Researcher: The target is a DUF4232 domain-containing protein from Streptomyces.

Target sequence: MSDLYLSMGRKEGAAGSLYWAIQFTNTATTACALRGYPGVSALDTSHHQIGPAATHSGSSYGTVTLAPAHSASAIARTTNGPVGGPCLRTGSYLRIYPPGSRSAALVPAPWKTCSGIFQVGPVNVDGTF

Starting binder: DAELVEVAELMRRPGVSRRAVRDAIRRAMRSAGSRFEADQEFQIFLKRAENYRDQPDKARILFRALIDVAEEEGDRRLAAEARRDLREFERRQ

A model of the two together, with the target as the first chain:
Amino acid sequence: MSDLYLSMGRKEGAAGSLYWAIQFTNTATTACALRGYPGVSALDTSHHQIGPAATHSGSSYGTVTLAPAHSASAIARTTNGPVGGPCLRTGSYLRIYPPGSRSAALVPAPWKTCSGIFQVGPVNVDGTF
Amino acid sequence: DAELVEVAELMRRPGVSRRAVRDAIRRAMRSAGSRFEADQEFQIFLKRAENYRDQPDKARILFRALIDVAEEEGDRRLAAEARRDLREFERRQ
Repeated sequence: MSDLYLSMGRKEGAAGSLYWAIQFTNTATTACALRGYPGVSALDTSHHQIGPAATHSGSSYGTVTLAPAHSASAIARTTNGPVGGPCLRTGSYLRIYPPGSRSAALVPAPWKTCSGIFQVGPVNVDGTF
Repeated sequence: DAELVEVAELMRRPGVSRRAVRDAIRRAMRSAGSRFEADQEFQIFLKRAENYRDQPDKARILFRALIDVAEEEGDRRLAAEARRDLREFERRQ
């Protein structure tokens, strides 16, 4: 069982974009390190993928060291509604591979990709895309 | 999350108080911006309790504090989940 717990954090809209934080919380009793981009896909209730996986944003973030109980986030982005094109159907989960992991977690989230935009930023402690 | 860190600090103390842990968990869940976020906080605390396998008395304090908070909030689903997790933890001891 992974000692890294994945959950959804704050959801915010700004300038036609919808941003939703994916949180990574260290539930172990010792520190861990994370660096890079998670793999993120939207799934329906039957775990079938809806649309393409998220693309990575262009900039990197350095290695994040998380003490026990501390969290980092990676921000997922789409548009806030069909402002630049249609929306796909709403999923039930995000399938998320932490950076450098070959194991995924399914995180309940009603994600809907719109305008052909599904992006995810690097894991960071500043809450930035 | 400062509230998650507060609980972790309390759990490191020798002689940790169930009441202090319960009060910190309550604060953490009430500071969440939505019921969805509060439920996620609860799940994080359950996972942390399971990770105290080498200190089972501390695990029990955390599990029971979580049950207390769930009962206090009238959330029968979360209370049942925490009780189930505690039973599974005890089975593995």

Every structure and binding outcome here comes from prediction rather than measurement.

Would the F36H variant bind less well than the starting design?

Modeller: No, it is predicted to bind about as well, so the start remains our baseline. The binder's Phe36, in helix 3, rests against target Met8, whereas His36 finds no steady partner. Binder Gln40 loses its hydrogen bond to the Met8 backbone, while binder Asn51 gains contact with target Ala28.

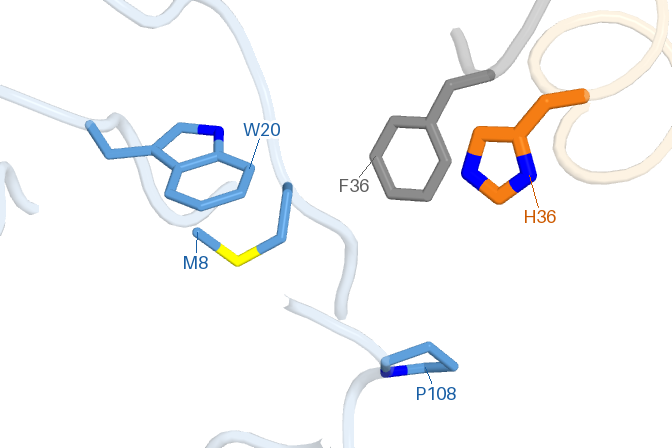
F36H is shown with the old side chain gray, the new one orange, and target Met8, Trp20 and Pro108 blue. Each close-up shows one of several predicted models, with close polar atoms joined by dashes; the text follows the consensus of the predictions, so the two can differ.

Researcher: Does F36R+E37P+Q40P make the binder less effective?

Modeller: Yes, less effective in the prediction, with no reliable placement on the target. These helix 3 positions previously lay along target residues Ser7 to Arg10. Proline lacks the backbone hydrogen that a helix uses for bonding, so distortion is plausible, but no mutation is isolated.

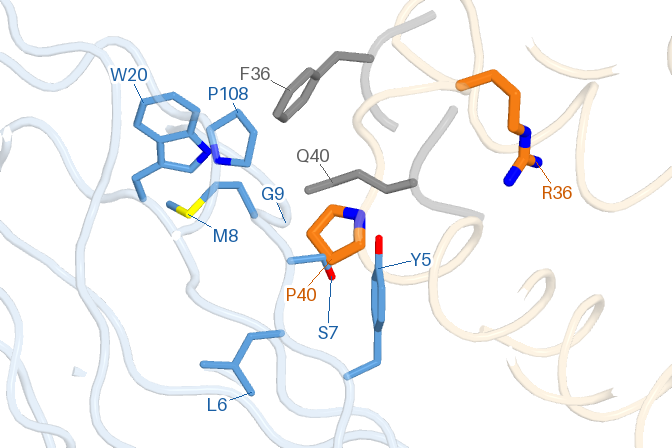
Q40P and F36R are overlaid on the earlier pose, near target Ser7, Met8 and Gly9.

Researcher: After R48L+A80S+E90L, does binding go down?

Modeller: No, predicted binding goes up, and this becomes the baseline. In helix 3, binder Arg48 leaned on target Thr27, while Leu48 only grazes Thr27 and Ala28. Binder Asn51 gains a hydrogen bond to target Asp3 and binder Val5 reaches target Ala69, though binder Gln40 loosens from target Ser7 and Met8. Both helix 5 mutations lack steady target contacts. The binder may be settling differently, but the credit belongs to the set.

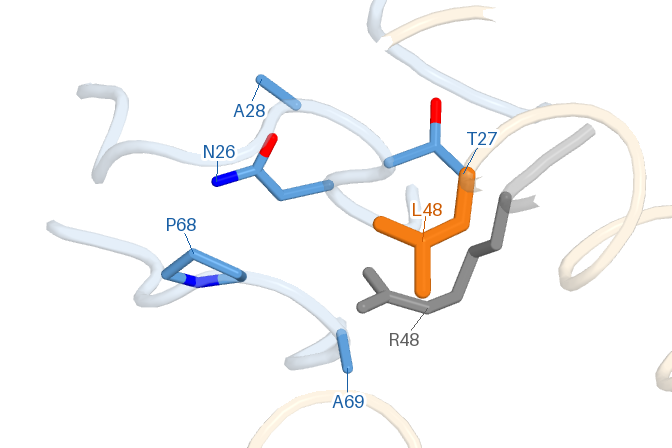
R48L is shown beside target Thr27, Ala28 and Ala69.

Researcher: What does L4A+L48V+Y52W do to the strength of the complex?

Modeller: It greatly weakens the modelled complex, leaving no dependable pose. The binder's loop residue Tyr52 lay against target Thr29, and its Leu4 and Leu48 made only glancing contacts. Tryptophan may be too bulky there, and valine suits helices less well than leucine, but the causes cannot be separated.

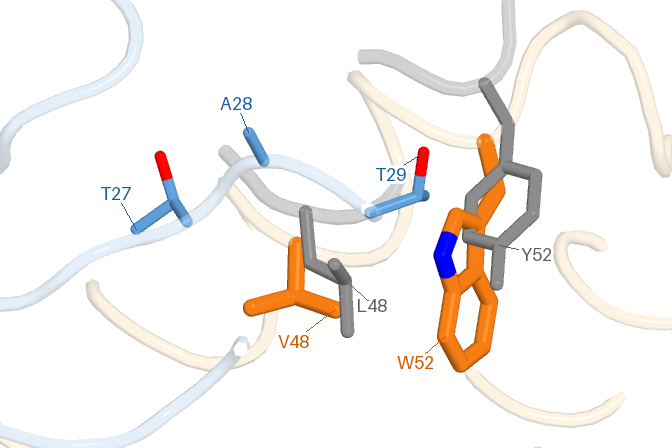
L48V and Y52W appear with target Thr27, Ala28 and Thr29.

Researcher: Would V5Q+I44Y+L48N bind less well than the baseline?

Modeller: Yes, far less well by prediction, and its placement is uncertain. In the baseline, binder Val5 meets target Ala69 and His70, and binder Ile44 sits against target Tyr5 and Thr25. All three mutations put polar groups in place of aliphatic side chains, which could spoil that close nonpolar fit.

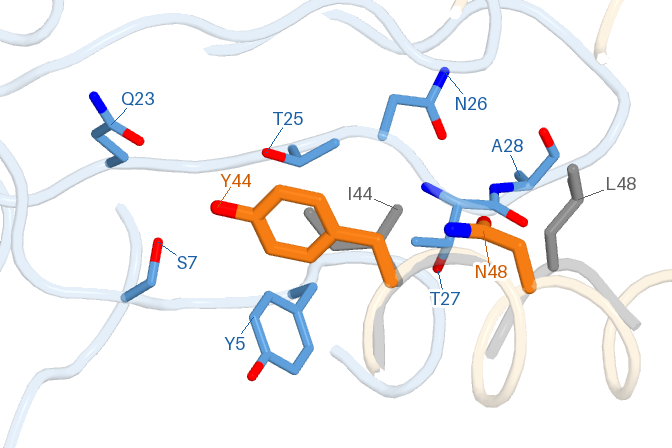
I44Y and L48N are overlaid on the earlier pose, beside target Tyr5, Thr25 and Thr27.

Researcher: Does Q40N+E50A render the binder less effective?

Modeller: No, it is predicted to be more effective, and both helix 3 mutations are kept. Binder Gln40 only brushed the target, but the shorter Asn40 touches target Tyr5 and hydrogen-bonds to it, a natural pairing of amide and tyrosine. Binder Lys47 also meets Tyr5, while binder Val5 leaves target Ala69. Binder position 50 has no steady contact either way, though alanine could help by favoring the helix.

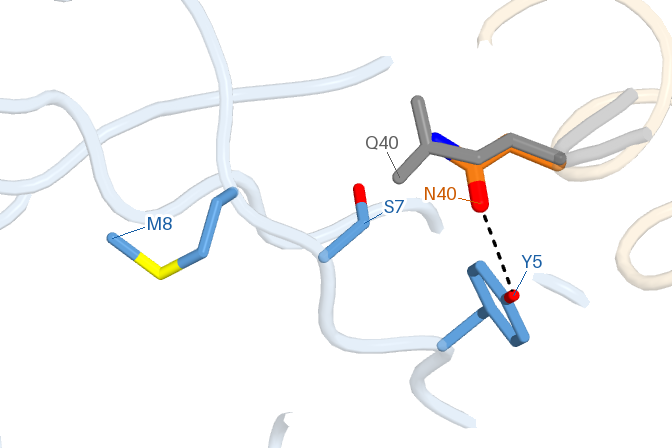
Q40N is shown with target Tyr5, Ser7 and Met8.

Researcher: After the N51Q mutation, does binding drop?

Modeller: Yes, computed binding drops sharply. Binder Asn51, in helix 3, hydrogen-bonds to target Asp3 and the backbone of target Thr27, while Gln51 merely skims that area. Binder Asn40 also loses target Tyr5, and binder Ala8 loses target Pro68. Glutamine carries the same amide one carbon farther out, so this site appears to need a precise reach.

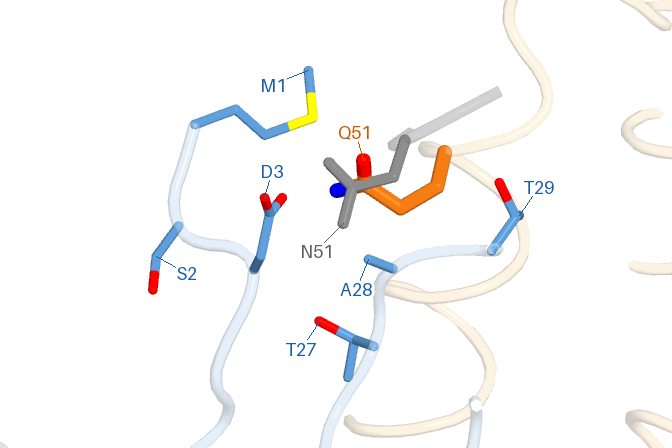
N51Q appears near target Asp3, Thr27 and Thr29.

Researcher: What does F36H do to the complex on the current baseline?

Modeller: It strengthens the predicted complex and is carried forward. Both phenylalanine and histidine only graze target Met8, so the contacts do not explain the gain. The same mutation was neutral in the first round, which suggests that its value depends on the rest of the binder.

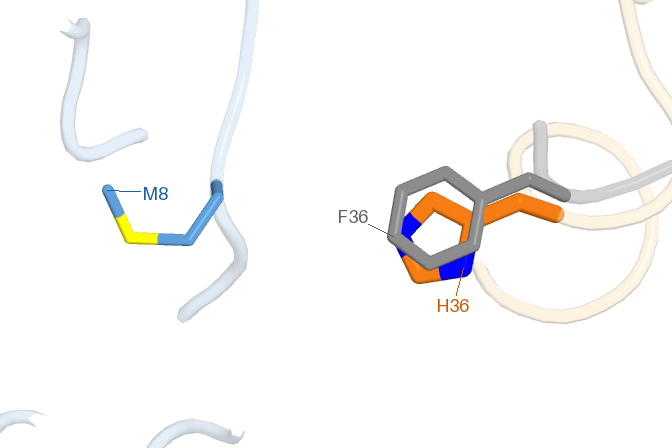
F36H is shown beside target Met8.

Researcher: Would V5T+A8K bind less well than the baseline?

Modeller: Yes, it is expected to bind far less well, and no trustworthy pose emerges. On binder helix 1, Val5 touched target His70 and Ala8 touched target Pro68. Threonine adds a hydroxyl and lysine a long charged chain, and either might disturb a patch suited to small nonpolar groups.

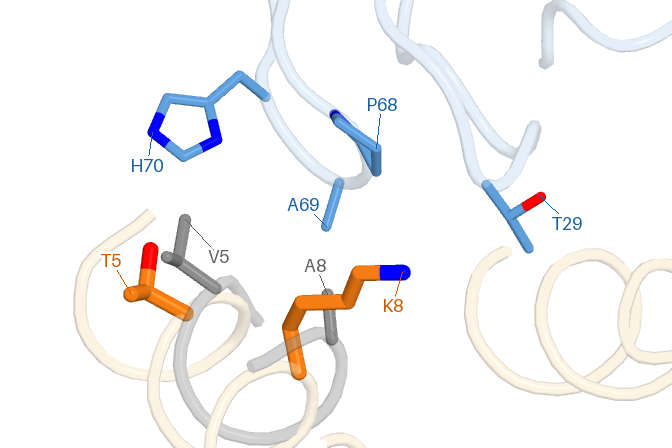
V5T and A8K appear with target Pro68, Ala69 and His70.

Researcher: Does E37P+N40Q make the binder less effective?

Modeller: No, it is about equally effective as modelled, and the baseline stays. Binder Gln40 still touches target Tyr5 without the hydrogen bond, while binder His36 gains one to target Gln23, perhaps compensating. Binder Pro37 has no steady target contact. Its tolerance here hints that F36R or Q40P mattered more in the second round, although the background differs.

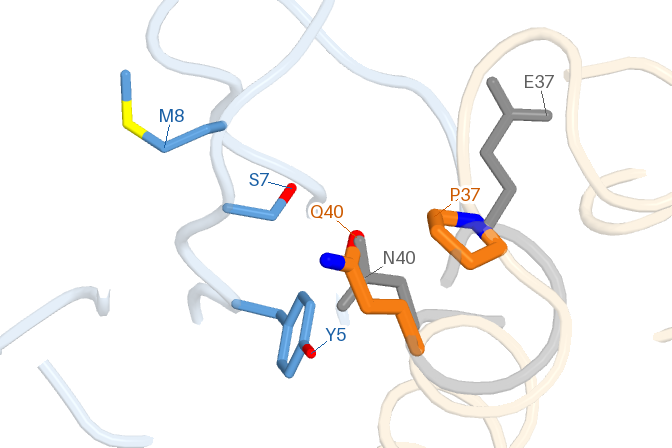
N40Q and E37P are shown with target Tyr5, Ser7 and Met8.

Researcher: After A8I+K47R+R53G, does binding go down?

Modeller: Yes, predicted binding falls steeply. Binder Arg47 keeps lysine's contacts with target Tyr5 and Thr27 and adds a hydrogen bond to the backbone of target Leu4. However, binder Ile8 loses target Pro68, and binder Val5 loses target His70. The bulkier isoleucine may displace helix 1, or Gly53 may loosen the binder's loop. An extra hydrogen bond does not guarantee a better design.

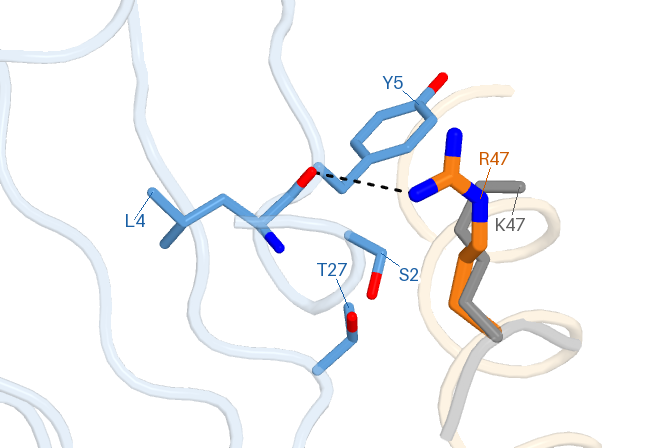
K47R appears beside target Leu4, Tyr5 and Thr27.

Researcher: What does R13E+I44V+L48V do to the strength of the complex?

Modeller: It weakens the computed complex greatly. Binder Val44, a carbon smaller than isoleucine, retains target Tyr5 and Thr25 but loses Thr27, which binder Val48 now touches. Poorer filling of that surface is a possible cause, as is the charge reversal at binder loop position 13, despite its lack of steady target contact.

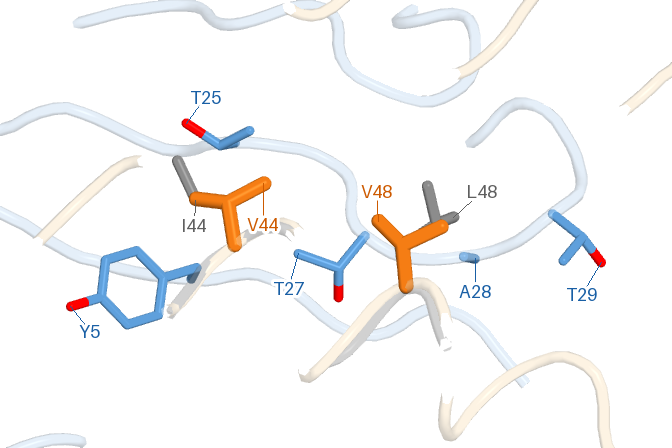
I44V and L48V are shown with target Tyr5, Thr25 and Thr27.

Researcher: Would I44L+R53H bind less well than the baseline?

Modeller: Yes, far less well in the prediction, with no convincing bound arrangement. Binder Ile44 spanned target Tyr5, Thr25 and Thr27, while binder Arg53 scarcely reached target Asp3. Leucine matches isoleucine in size but branches differently, so shape may matter, though R53H could contribute.

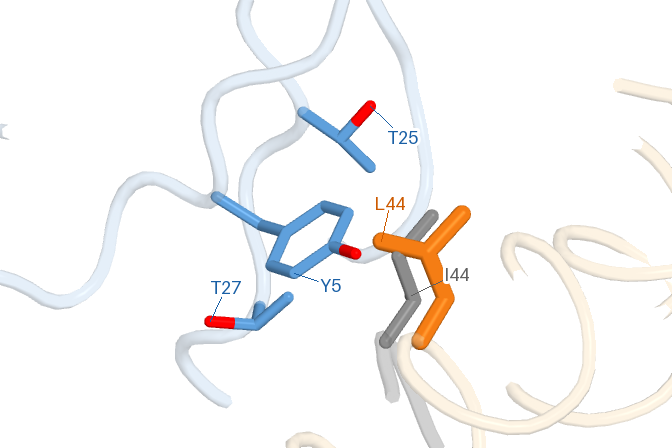
I44L appears with target Tyr5, Thr25 and Thr27.

Researcher: Does I44F alone render the binder less effective?

Modeller: Yes, it is predicted to be far less effective and cannot be placed reliably. Here the loss traces to binder position 44 alone. The ring probably fits poorly against target Tyr5, Thr25 and Thr27. Together with the tyrosine, valine and leucine variants, this suggests that the site favors isoleucine's particular shape over hydrophobicity in general.

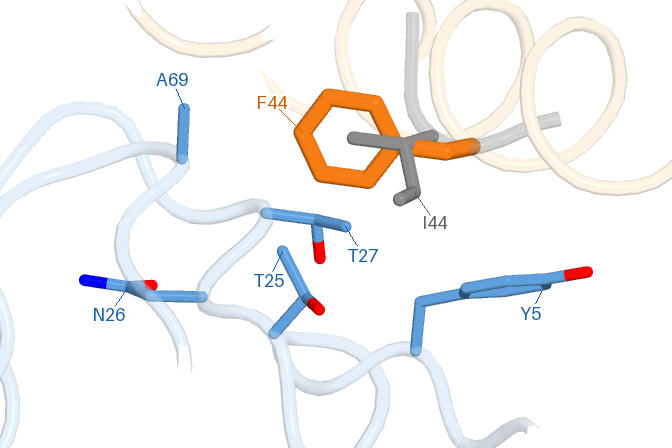
I44F is shown near target Tyr5, Thr25, Thr27 and Ala69.

Researcher: After F45L+R53K, does binding decline?

Modeller: No, modelled binding rises, giving a new baseline. Binder position 45, in helix 3, has no steady target contact before or after, and binder Lys53 gives up arginine's faint touch on target Asp3. Elsewhere, binder Val5 regains target Ala69 and binder Leu48 meets target Thr29. An indirect adjustment of the helices is plausible, with neither mutation singled out.

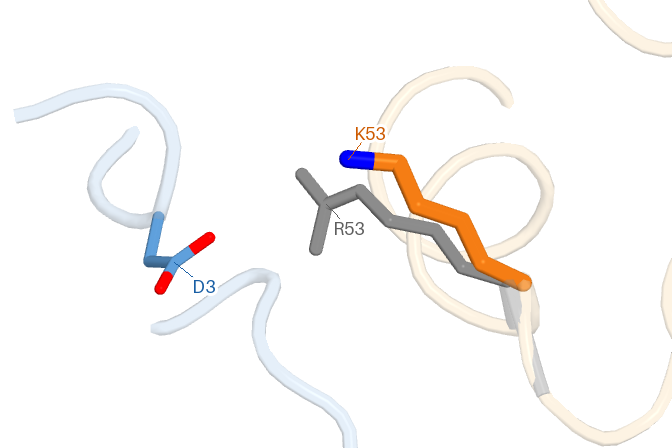
R53K appears beside target Asp3.

Researcher: What does D54K do to the strength of the complex?

Modeller: Nothing notable is predicted, so it is not kept. Neither side chain at this binder loop position steadily touches the target, which may be why reversing the charge matters so little.

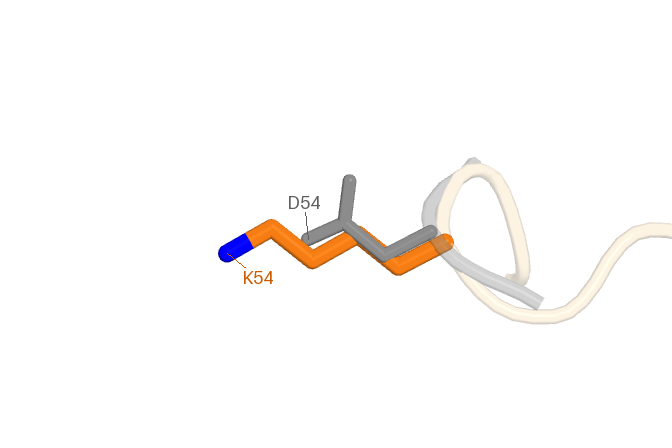
D54K is shown with no target residue close enough to draw.

Researcher: Would A8F+N40K bind less well than the baseline?

Modeller: Yes, it is expected to bind less well. Binder Phe8 spreads over target Thr27, Pro68 and Ala69. Binder Lys40 trades the hydrogen bond with target Tyr5 for bonds to target Gln23 and the Met8 backbone, while binder Leu48 loses target Thr29. The broader contacts do not readily explain the decline, though crowding or the cost of burying a charge might.

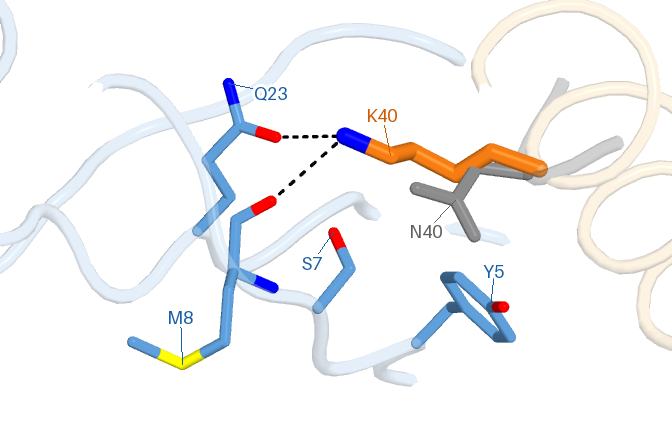
N40K appears with target Tyr5, Ser7, Met8 and Gln23.

Researcher: Does M11L+A38L make the binder less effective?

Modeller: No, more effective by prediction, and both mutations join the baseline. These positions, in binder helices 1 and 3, have no steady target contact before or after, and binder Leu48 loses target Thr29. Contacts therefore do not account for the gain. The leucines might stabilize the binder's own fold.

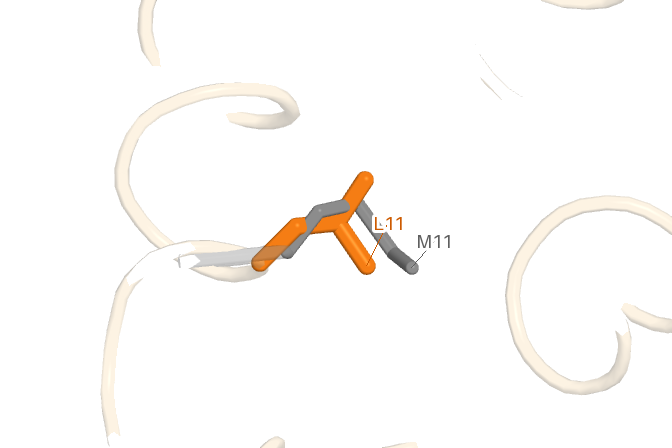
M11L is shown without any target residue near enough to include.

Researcher: Which design is best overall?

Modeller: That latest baseline, which is predicted to bind far better than the start. It carries M11L+F36H+A38L+Q40N+F45L+R48L+E50A+R53K+A80S+E90L.

Final sequence: DAELVEVAELLRRPGVSRRAVRDAIRRAMRSAGSRHELDNEFQILLKLAANYKDQPDKARILFRALIDVAEEEGDRRLASEARRDLREFLRRQ

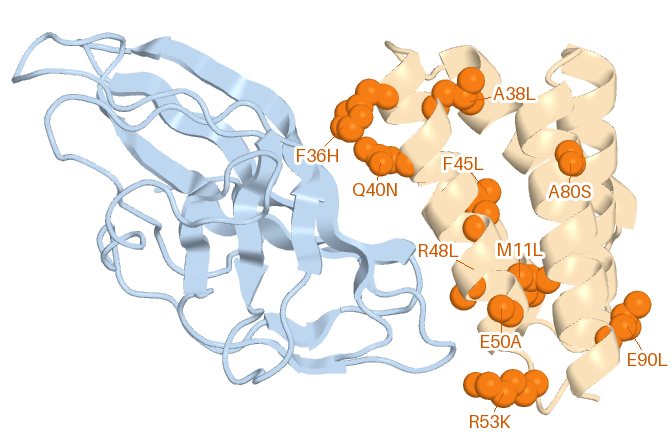
The whole final complex is shown with the target pale blue, the binder pale orange, and side chains that differ from the start as orange spheres.

Researcher: What does this target want from a binder?

Modeller: The predictions favor a closely fitted helix 3. The clearest preferences are binder Ile44, lying across target Tyr5, Thr25 and Thr27, and binder Asn51, whose short amide reaches target Asp3 and the Thr27 backbone. The binder's Gln43, Lys47 and Asn40 gather around target Tyr5, and glutamine also appears workable at position 40.

On binder helix 1, they favor small nonpolar residues, Val5 and Ala8, against target Pro68, Ala69 and His70, with the binder's loop residue Tyr52 on target Thr29. Those preferences are less certain because they come from combined mutations.

The predictions argue against reshaping binder Ile44 or lengthening binder Asn51 and, more tentatively, against bulk at binder position 8, proline or lysine at 40, and valine or asparagine at 48. They favor preserving that central fit while varying positions with little direct target contact, where several of the retained mutations lie.